# Nanobody design against an antibiotic biosynthesis monooxygenase from Crocinitomicaceae

Target sequence: MSITRIVKMSFKPEHAAAFEAYFLTIKSKVAGQPGCRGVKLLKEKGETGVFFTYSQWDSEVDLNNYRHTETFGQIWPTVKNWFADKAGAWTVEEM

Starting nanobody, numbered sequentially like the target: QVQLQESGGGLVQAGGSLRLSCAASGITFSKSYMAWYRQTPGKQRERIAIIAPGGEKLYVDSVKGRFTISRDDAKNTMYLQMNSLIPEDTAVYYCNLFMIVNSPIRGFWGRGTQVTVSS

This is the structural model for those sequences.
């Protein structure tokens, strides 16, 4: 069953621009993962430092497999150091 | 020591074109993110274009279709081709370079180059 994964990230102002640029580098790497149907970056208006990633997957198994790859293992620790607040993540289904 | 030098600014009539250059030294250019910012008096510096180490680009809406960012890693130089210029493009343009290697981001700025678009 297909799923949607939403991740909310809040960055310090000095790191927000860097994250947006970093996403240019990683978008295709995530979108190319087995079972990934795509990934989008959403930026909150008003220069708040808040971003969301919105990705769709063929299954939760595919999402979990991605989270154990070298790709994820390099991305997450890198961006985690830039957070101003705790990240949030939700795995949801479309109604 | 990282050094960035902008060039190519000047006075141009509306509808005209300019090409800005940013030459970089003292850094691994091919692994760097690079951006163009602009600033008018009394306003915050605005990022208008980014180019990633792999060549992926991002523009703000106000310059999409008119401006093109590019890089020549062999010459350690980034460019901004500015077409269909309008008076609202009048600003000091700054190049910015940074690397994402560890927790702290290392970023560097040029001194800026003036672009003036007359009506």
């Amino acid at each position: 069953m297909s799923i949607t994964r939403i991740v909310k990230m809040s960055f310090k102002p000095e790191h927000a621009a860097a994250f947006e640029a970093y996403f240019l580098t990683i978008k295709s790497k995530v979108a190319g993962q087995p079972g990934c149907r795509g990934v989008k970056l959403l930026k909150e208006k008003g220069e708040t430092g808040v971003f969301f990633t919105y990705s769709q997957w063929d299954s939760e198994v595919d999402l979990n497999n991605y989270r154990h790859t070298e790709t994820f293992g390099q991305i997450w620790p890198t961006v985690k150091n830039w957070f101003a607040d705790k990240a949030g993540a939700w795995t949801v289904e479309e109604m | 020591q990282v050094q960035l030098q902008e060039s190519g600014g000047g006075l141009v009539q509306a509808g005209g074109s300019l090409r800005l250059s940013c030459a970089a030294s003292g850094i691994t250019f091919s692994k760097s993110y690079m951006a163009w910012y602009r600033q008018t008096p009394g306003k915050q510096r605005e990022r208008i274009a980014i180019i990633a180490p792999g060549g992926e680009k991002l523009y703000v809406d106000s310059v999409k279709g008119r401006f093109t960012i590019s890089r020549d890693d062999a010459k350690n130089t980034m460019y901004l081709q500015m077409n269909s210029l309008i008076p609202e493009d009048t600003a000091v343009y700054y190049c910015n370079l940074f690397m994402i290697v560890n927790s702290p981001i290392r970023g560097f700025w040029g001194r800026g180059t003036q672009v003036t678009v007359s009506s």

Every structure and outcome here reflects how a predictive model sees the interface, and none is a laboratory measurement.

## 1. I50→L and F98→L

The binder takes I50→L in CDR2 and F98→L in CDR3, and computed binding holds about level. L50 keeps isoleucine's contact with target A21 and also reaches target L24. Where F98 rested against target A18, the smaller L98 only grazes A18 and A21, while binder I100 picks up A18. Both swaps preserve hydrophobic character, and the gains and losses may cancel. The starting design remains the parent sequence.

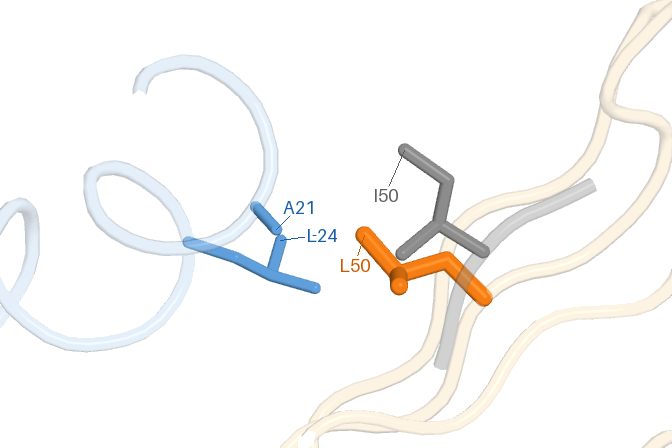
I50→L beside target A21 and L24, with the old side chain in gray, the new one in orange and target residues in blue. Each close-up shows one of several predicted models, with close polar atoms joined by dashes; the text counts only contacts that most of the models share.

## 2. A52→P and I100→A

With A52→P in CDR2 and I100→A in CDR3, computed binding drops sharply. In the parent sequence, A52 touches target L24 and I100 lies against target Y22 and W82. The variant has no reliable predicted placement. Alanine may be too short to cover the two aromatic rings, or proline may distort CDR2. Neither swap is kept.

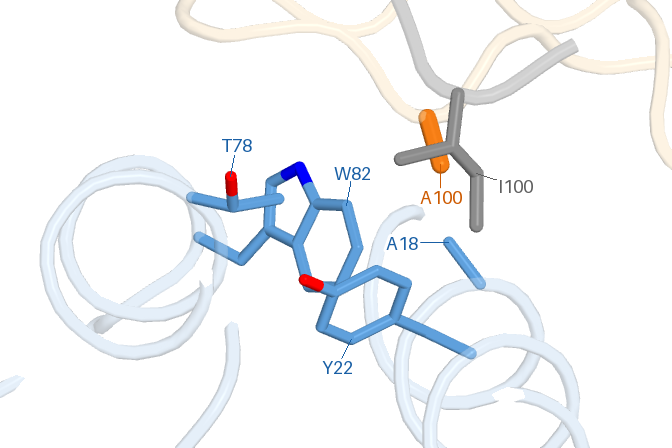
I100→A with target A18, Y22, T78 and W82.

## 3. M34→L and E56→Q

Computed binding goes up with M34→L in CDR1 and E56→Q in CDR2. Binder position 34 makes no lasting target contact with either side chain, and Q56 sits against target L24 just as E56 did. The contacts therefore do not explain the gain. A neutral amide may suit a neighboring leucine better than a charge does, but L34 could also contribute indirectly. Both swaps enter the parent sequence.

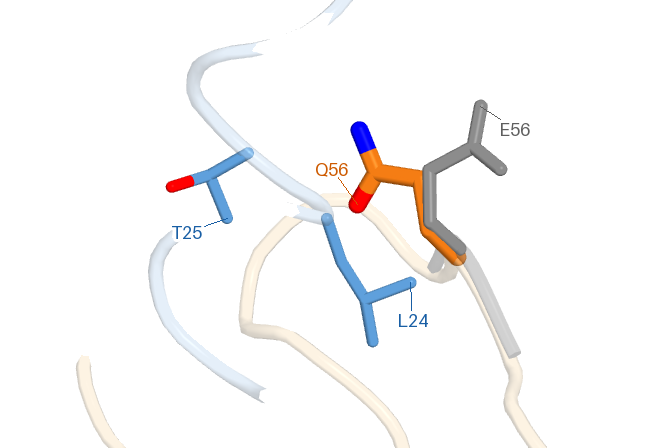
E56→Q near target L24 and T25.

## 4. F98→W and I105→K

Two CDR3 swaps, F98→W and I105→K, send computed binding steeply down. Beforehand, F98 covers target A18 and A21, and I105 meets target A18 and W82. Afterward, the model cannot place the binder with confidence. Tryptophan may be too bulky for the space over the alanines, and lysine brings a charge to a largely nonpolar patch. Either could be responsible, and both are dropped.

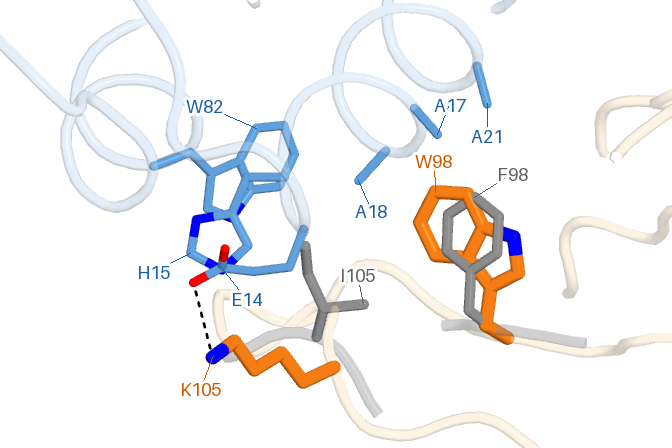
F98→W and I105→K with target E14, H15, A17, A18, A21 and W82.

## 5. Y33→F and Q56→L

Pairing Y33→F in CDR1 with Q56→L in CDR2 lowers computed binding greatly. The parent's Y33 lies against target A21, Y22 and T25 and hydrogen-bonds to T25, while Q56 contacts target L24. Both swaps remove a polar group, but the variant's position on the target is too uncertain to show which loss matters. The parent sequence stands.

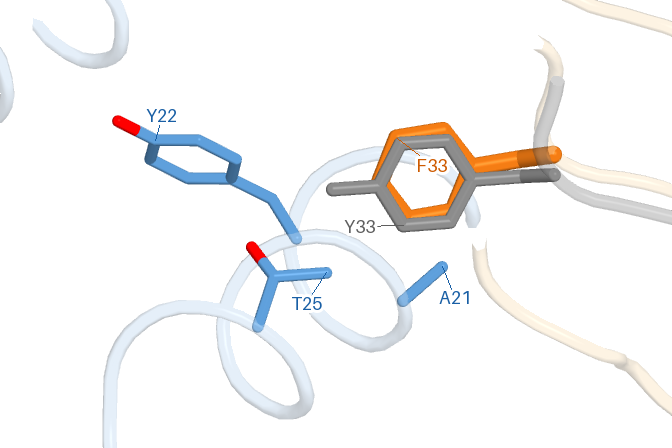
Y33→F next to target A21, Y22 and T25.

## 6. P104→E

The single CDR3 swap P104→E raises computed binding. Neither proline nor glutamate holds a steady contact with the target here, but the flanking binder residues gain some: S103 now meets target T78, and I105 meets target H15. Removing proline's backbone constraint plausibly lets the loop settle closer to the target's helices. E104 is carried forward.

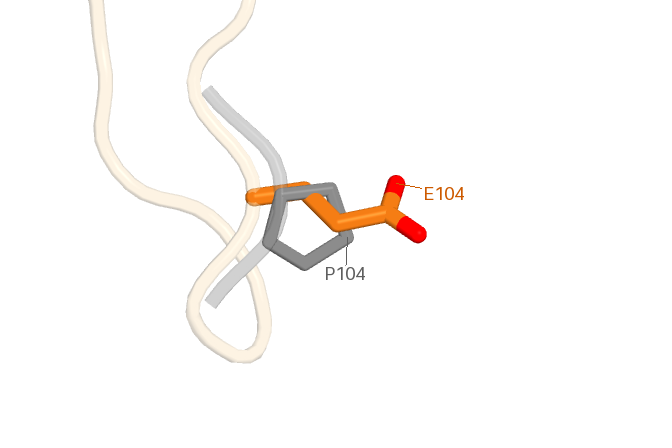
P104→E, with no target residue close enough to be drawn.

## 7. Y33→F

On its own, Y33→F in CDR1 leaves computed binding essentially unchanged. Phenylalanine keeps the contacts with target A21, Y22 and T25 and loses only the hydrogen bond to T25. The ring thus appears to matter more than the hydroxyl, and this swap alone is unlikely to account for round 5. The parent sequence retains Y33.

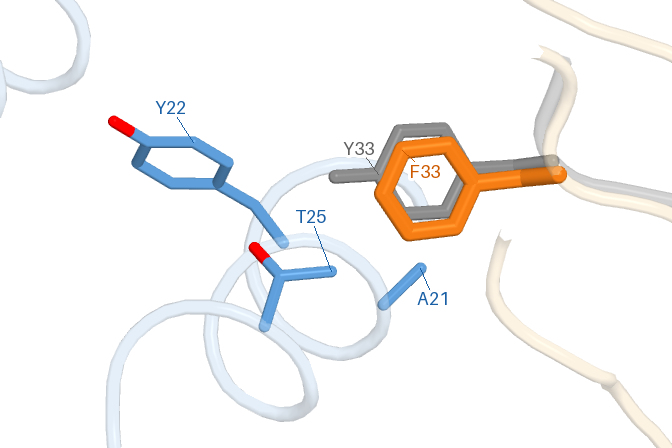
Y33→F and target residues A21, Y22 and T25.

## 8. A52→L and I100→L

A large fall in computed binding follows A52→L in CDR2 and I100→L in CDR3. The parent's contacts, A52 with target L24 and I100 with target Y22 and W82, give way to an unresolved binding geometry. Both new side chains are nonpolar, which points to shape: leucine may crowd the space that alanine fits, or its branching may suit the aromatic pair less well than isoleucine's. As in round 2, the two positions cannot be separated. Both swaps are discarded.

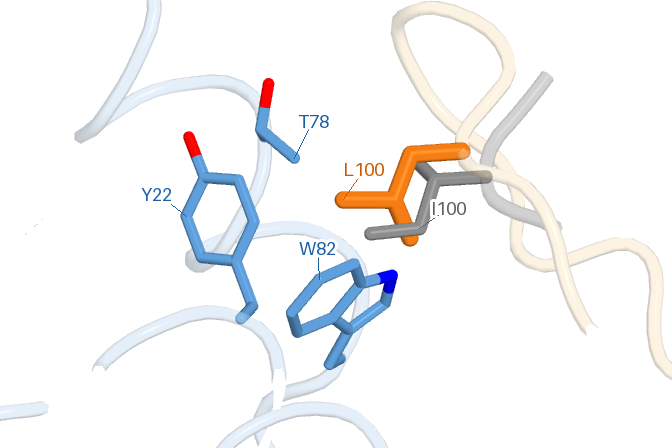
I100→L among target Y22, T78 and W82.

## 9. L58→E and F98→K

When the binder receives L58→E in CDR2 and F98→K in CDR3, computed binding goes far down. L58 had rested on target E20 and L24, and F98 on target A18 and A21, but no dependable complex is predicted for the variant. Glutamate at 58 could repel target E20, and the target's alanines offer nothing to offset a lysine's charge. The parent sequence is unchanged.

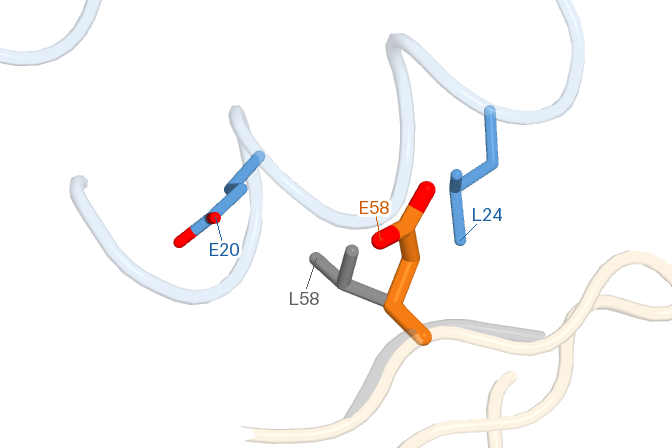
L58→E near target E20 and L24, with the variant laid onto the earlier design's pose.

## 10. Y33→L and K57→L

Y33→L in CDR1 and K57→L in CDR2 together cut computed binding heavily. L33 still reaches target A21 and T25 but loses target Y22 and the hydrogen bond to T25. Binder position 57 goes from brushing target L24 to no stable contact, although binder I50 gains L24. Since phenylalanine does without the hydrogen bond, the lost aromatic contact with Y22 is the likelier cause, though K57→L may share the blame. Neither swap is adopted.

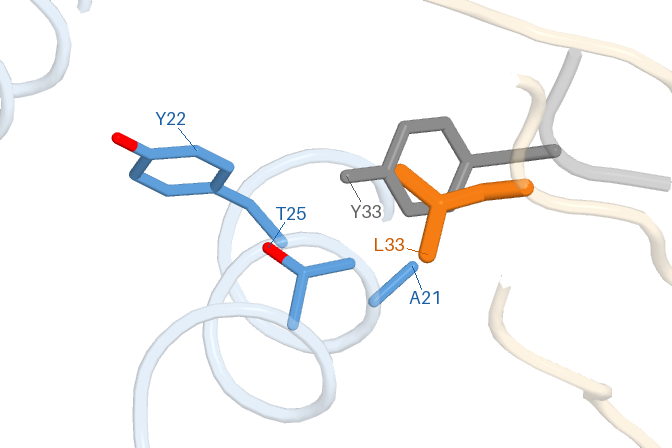
Y33→L facing target A21, Y22 and T25.

## 11. Q56→L

Computed binding goes down with Q56→L alone in CDR2. Glutamine sits firmly against target L24, whereas leucine hardly reaches it. A greasier side chain is evidently no automatic advantage beside a nonpolar residue, and glutamine's length or polar tip may fit this spot better. The swap probably contributed to the loss in round 5 as well. Q56 stays.

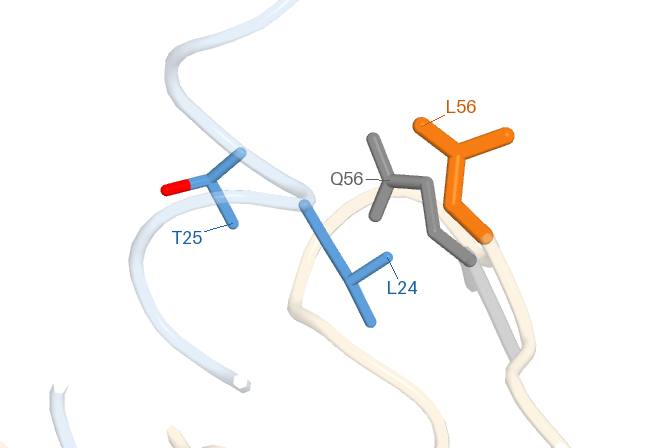
Q56→L alongside target L24 and T25.

## 12. L58→H and I105→N

The swaps L58→H in CDR2 and I105→N in CDR3 bring computed binding down by a wide margin. H58 loses leucine's contact with target E20 and only skims target L24. N105 loses target W82 and keeps just a faint touch on H15 and A18, all three of which isoleucine covered. Polar replacements thin the packing at both sites, which probably explains the decline, though their shares are unknown. The parent sequence keeps L58 and I105.

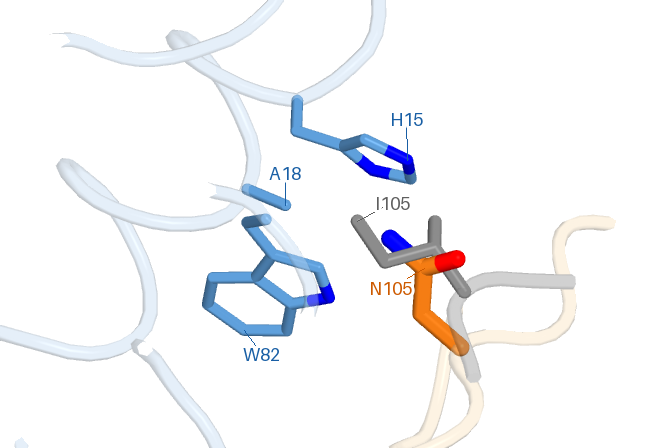
I105→N with target H15, A18 and W82.

## 13. Y33→N and I105→L

For Y33→N in CDR1 with I105→L in CDR3, computed binding is much lower. The parent sets Y33 against target A21, Y22 and T25, and I105 against target H15, A18 and W82. The variant yields no trustworthy arrangement to compare. Asparagine is the more drastic change and, like leucine in round 10, removes the ring at 33, but the altered branching at 105 cannot be cleared. Both swaps are set aside.

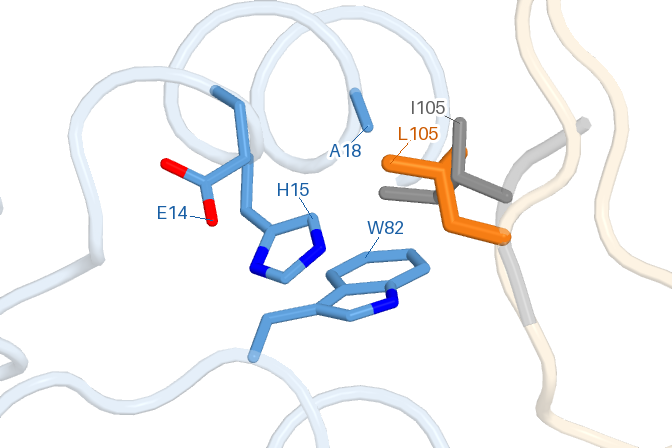
I105→L near target E14, H15, A18 and W82.

## 14. I50→Y

With I50→Y as the only swap, in CDR2, computed binding falls steeply. Isoleucine contacts just target A21, while tyrosine spreads across target E20, A21 and L24, and binder L58 loses its contact with E20. The large ring probably crowds the helix face and displaces its neighbor, so touching more target residues does not give a better fit. I50 remains in the parent sequence.

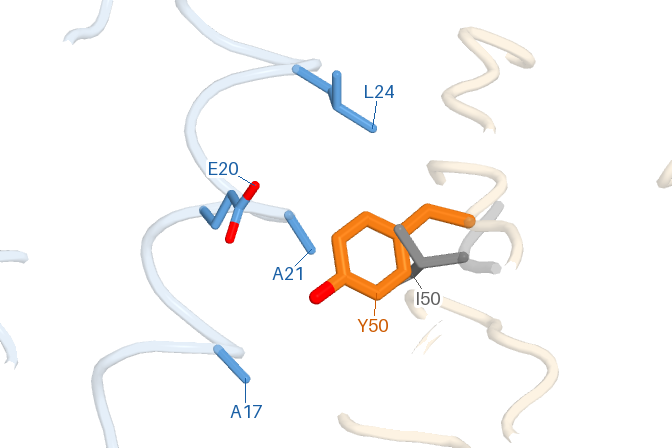
I50→Y with target A17, E20, A21 and L24.

## 15. I50→V and S103→R

Combining I50→V in CDR2 with S103→R in CDR3 moves computed binding up. V50 only lightly touches target A21 and L24, where isoleucine pressed on A21. S103 had contacted target T78 and N81, with a hydrogen bond to N81 and a backbone hydrogen bond to W82. R103 lies along target P77 and T78 and has backbone hydrogen bonds to both N81 and W82. Arginine's long chain may add useful packing, and valine may ease crowding, but neither is tested alone. Both join the parent sequence.

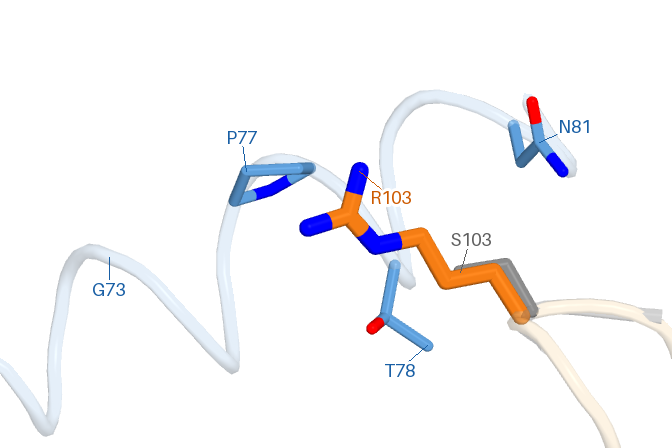
S103→R beside target G73, P77, T78 and N81.

## 16. Y33→F

Applied to the updated parent sequence, Y33→F in CDR1 makes no appreciable difference to computed binding. The ring again keeps target A21, Y22 and T25 while giving up the hydrogen bond to T25, and binder V50 settles more firmly on A21. This agrees with round 7 in suggesting that the hydroxyl is dispensable. Y33 is retained.

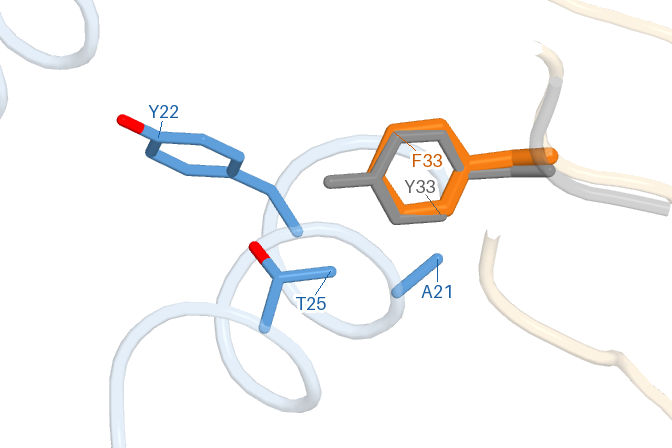
Y33→F shown with target A21, Y22 and T25.

## 17. F98→H and R103→L

Computed binding declines under two CDR3 swaps, F98→H and R103→L. H98 keeps target A18 but loses phenylalanine's contact with A21. L103 preserves arginine's contacts with target P77 and T78 and both backbone hydrogen bonds, and it adds packing against target N81. The visible loss is thus at 98, where the smaller, more polar ring may cover the alanines poorly, although removing arginine's charge could also matter. Neither swap is kept.

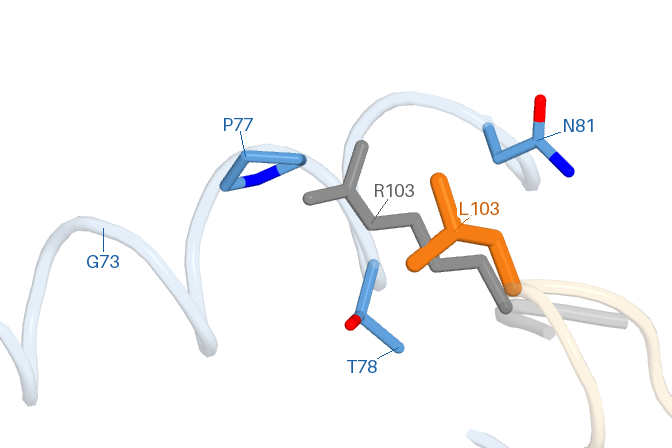
R103→L with target G73, P77, T78 and N81.

## What the predictions favor for this target

The best design comes from round 15 and carries M34→L, I50→V, E56→Q, S103→R and P104→E. Its computed binding is far above that of the start, and its interface is predicted with confidence.

Final sequence: QVQLQESGGGLVQAGGSLRLSCAASGITFSKSYLAWYRQTPGKQRERIAVIAPGGQKLYVDSVKGRFTISRDDAKNTMYLQMNSLIPEDTAVYYCNLFMIVNREIRGFWGRGTQVTVSS

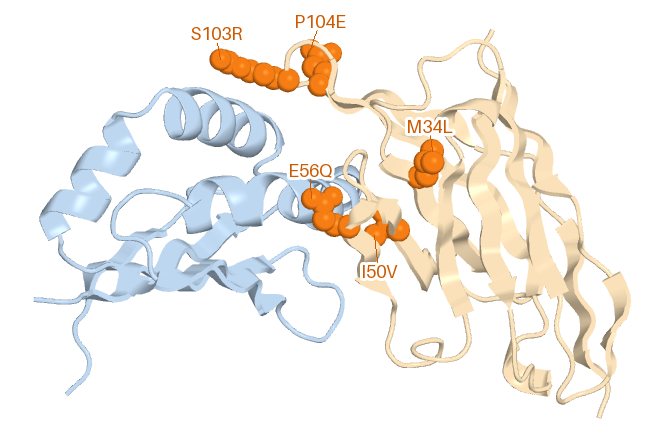
The final complex, with the target in pale blue, the binder in pale orange and side chains that differ from the start as orange spheres.

The predictions favor close nonpolar packing on the target's helices, around A18, A21, Y22, L24 and W82. Binder position 33 needs an aromatic ring against target A21, Y22 and T25, with tyrosine and phenylalanine about equal. In CDR3, F98 covers target A18 and A21, I100 meets Y22 and W82, and I105 spans H15, A18 and W82. In CDR2, A52 and L58 contact target L24, and position 50 does best with a modest aliphatic side chain. Leucine appears tolerated at 50 and 98.

Polar contacts complete the modelled interface. Binder framework residue R47, never varied, forms a salt bridge with target E20 and a hydrogen bond to the backbone of A17. Binder Q56 hydrogen-bonds to the backbone of target L24, and R103 lies on target P77 and T78, with backbone hydrogen bonds to N81 and W82. Glutamate is preferred over proline at binder position 104, apparently through its effect on the loop.

The clearest things to avoid in the binder are a bulky ring at 50 and leucine at 56. On the evidence of paired swaps only, the predictions also disfavor losing the ring at 33, placing charged or polar side chains at 58, 98 or 105, and reshaping A52 and I100 together.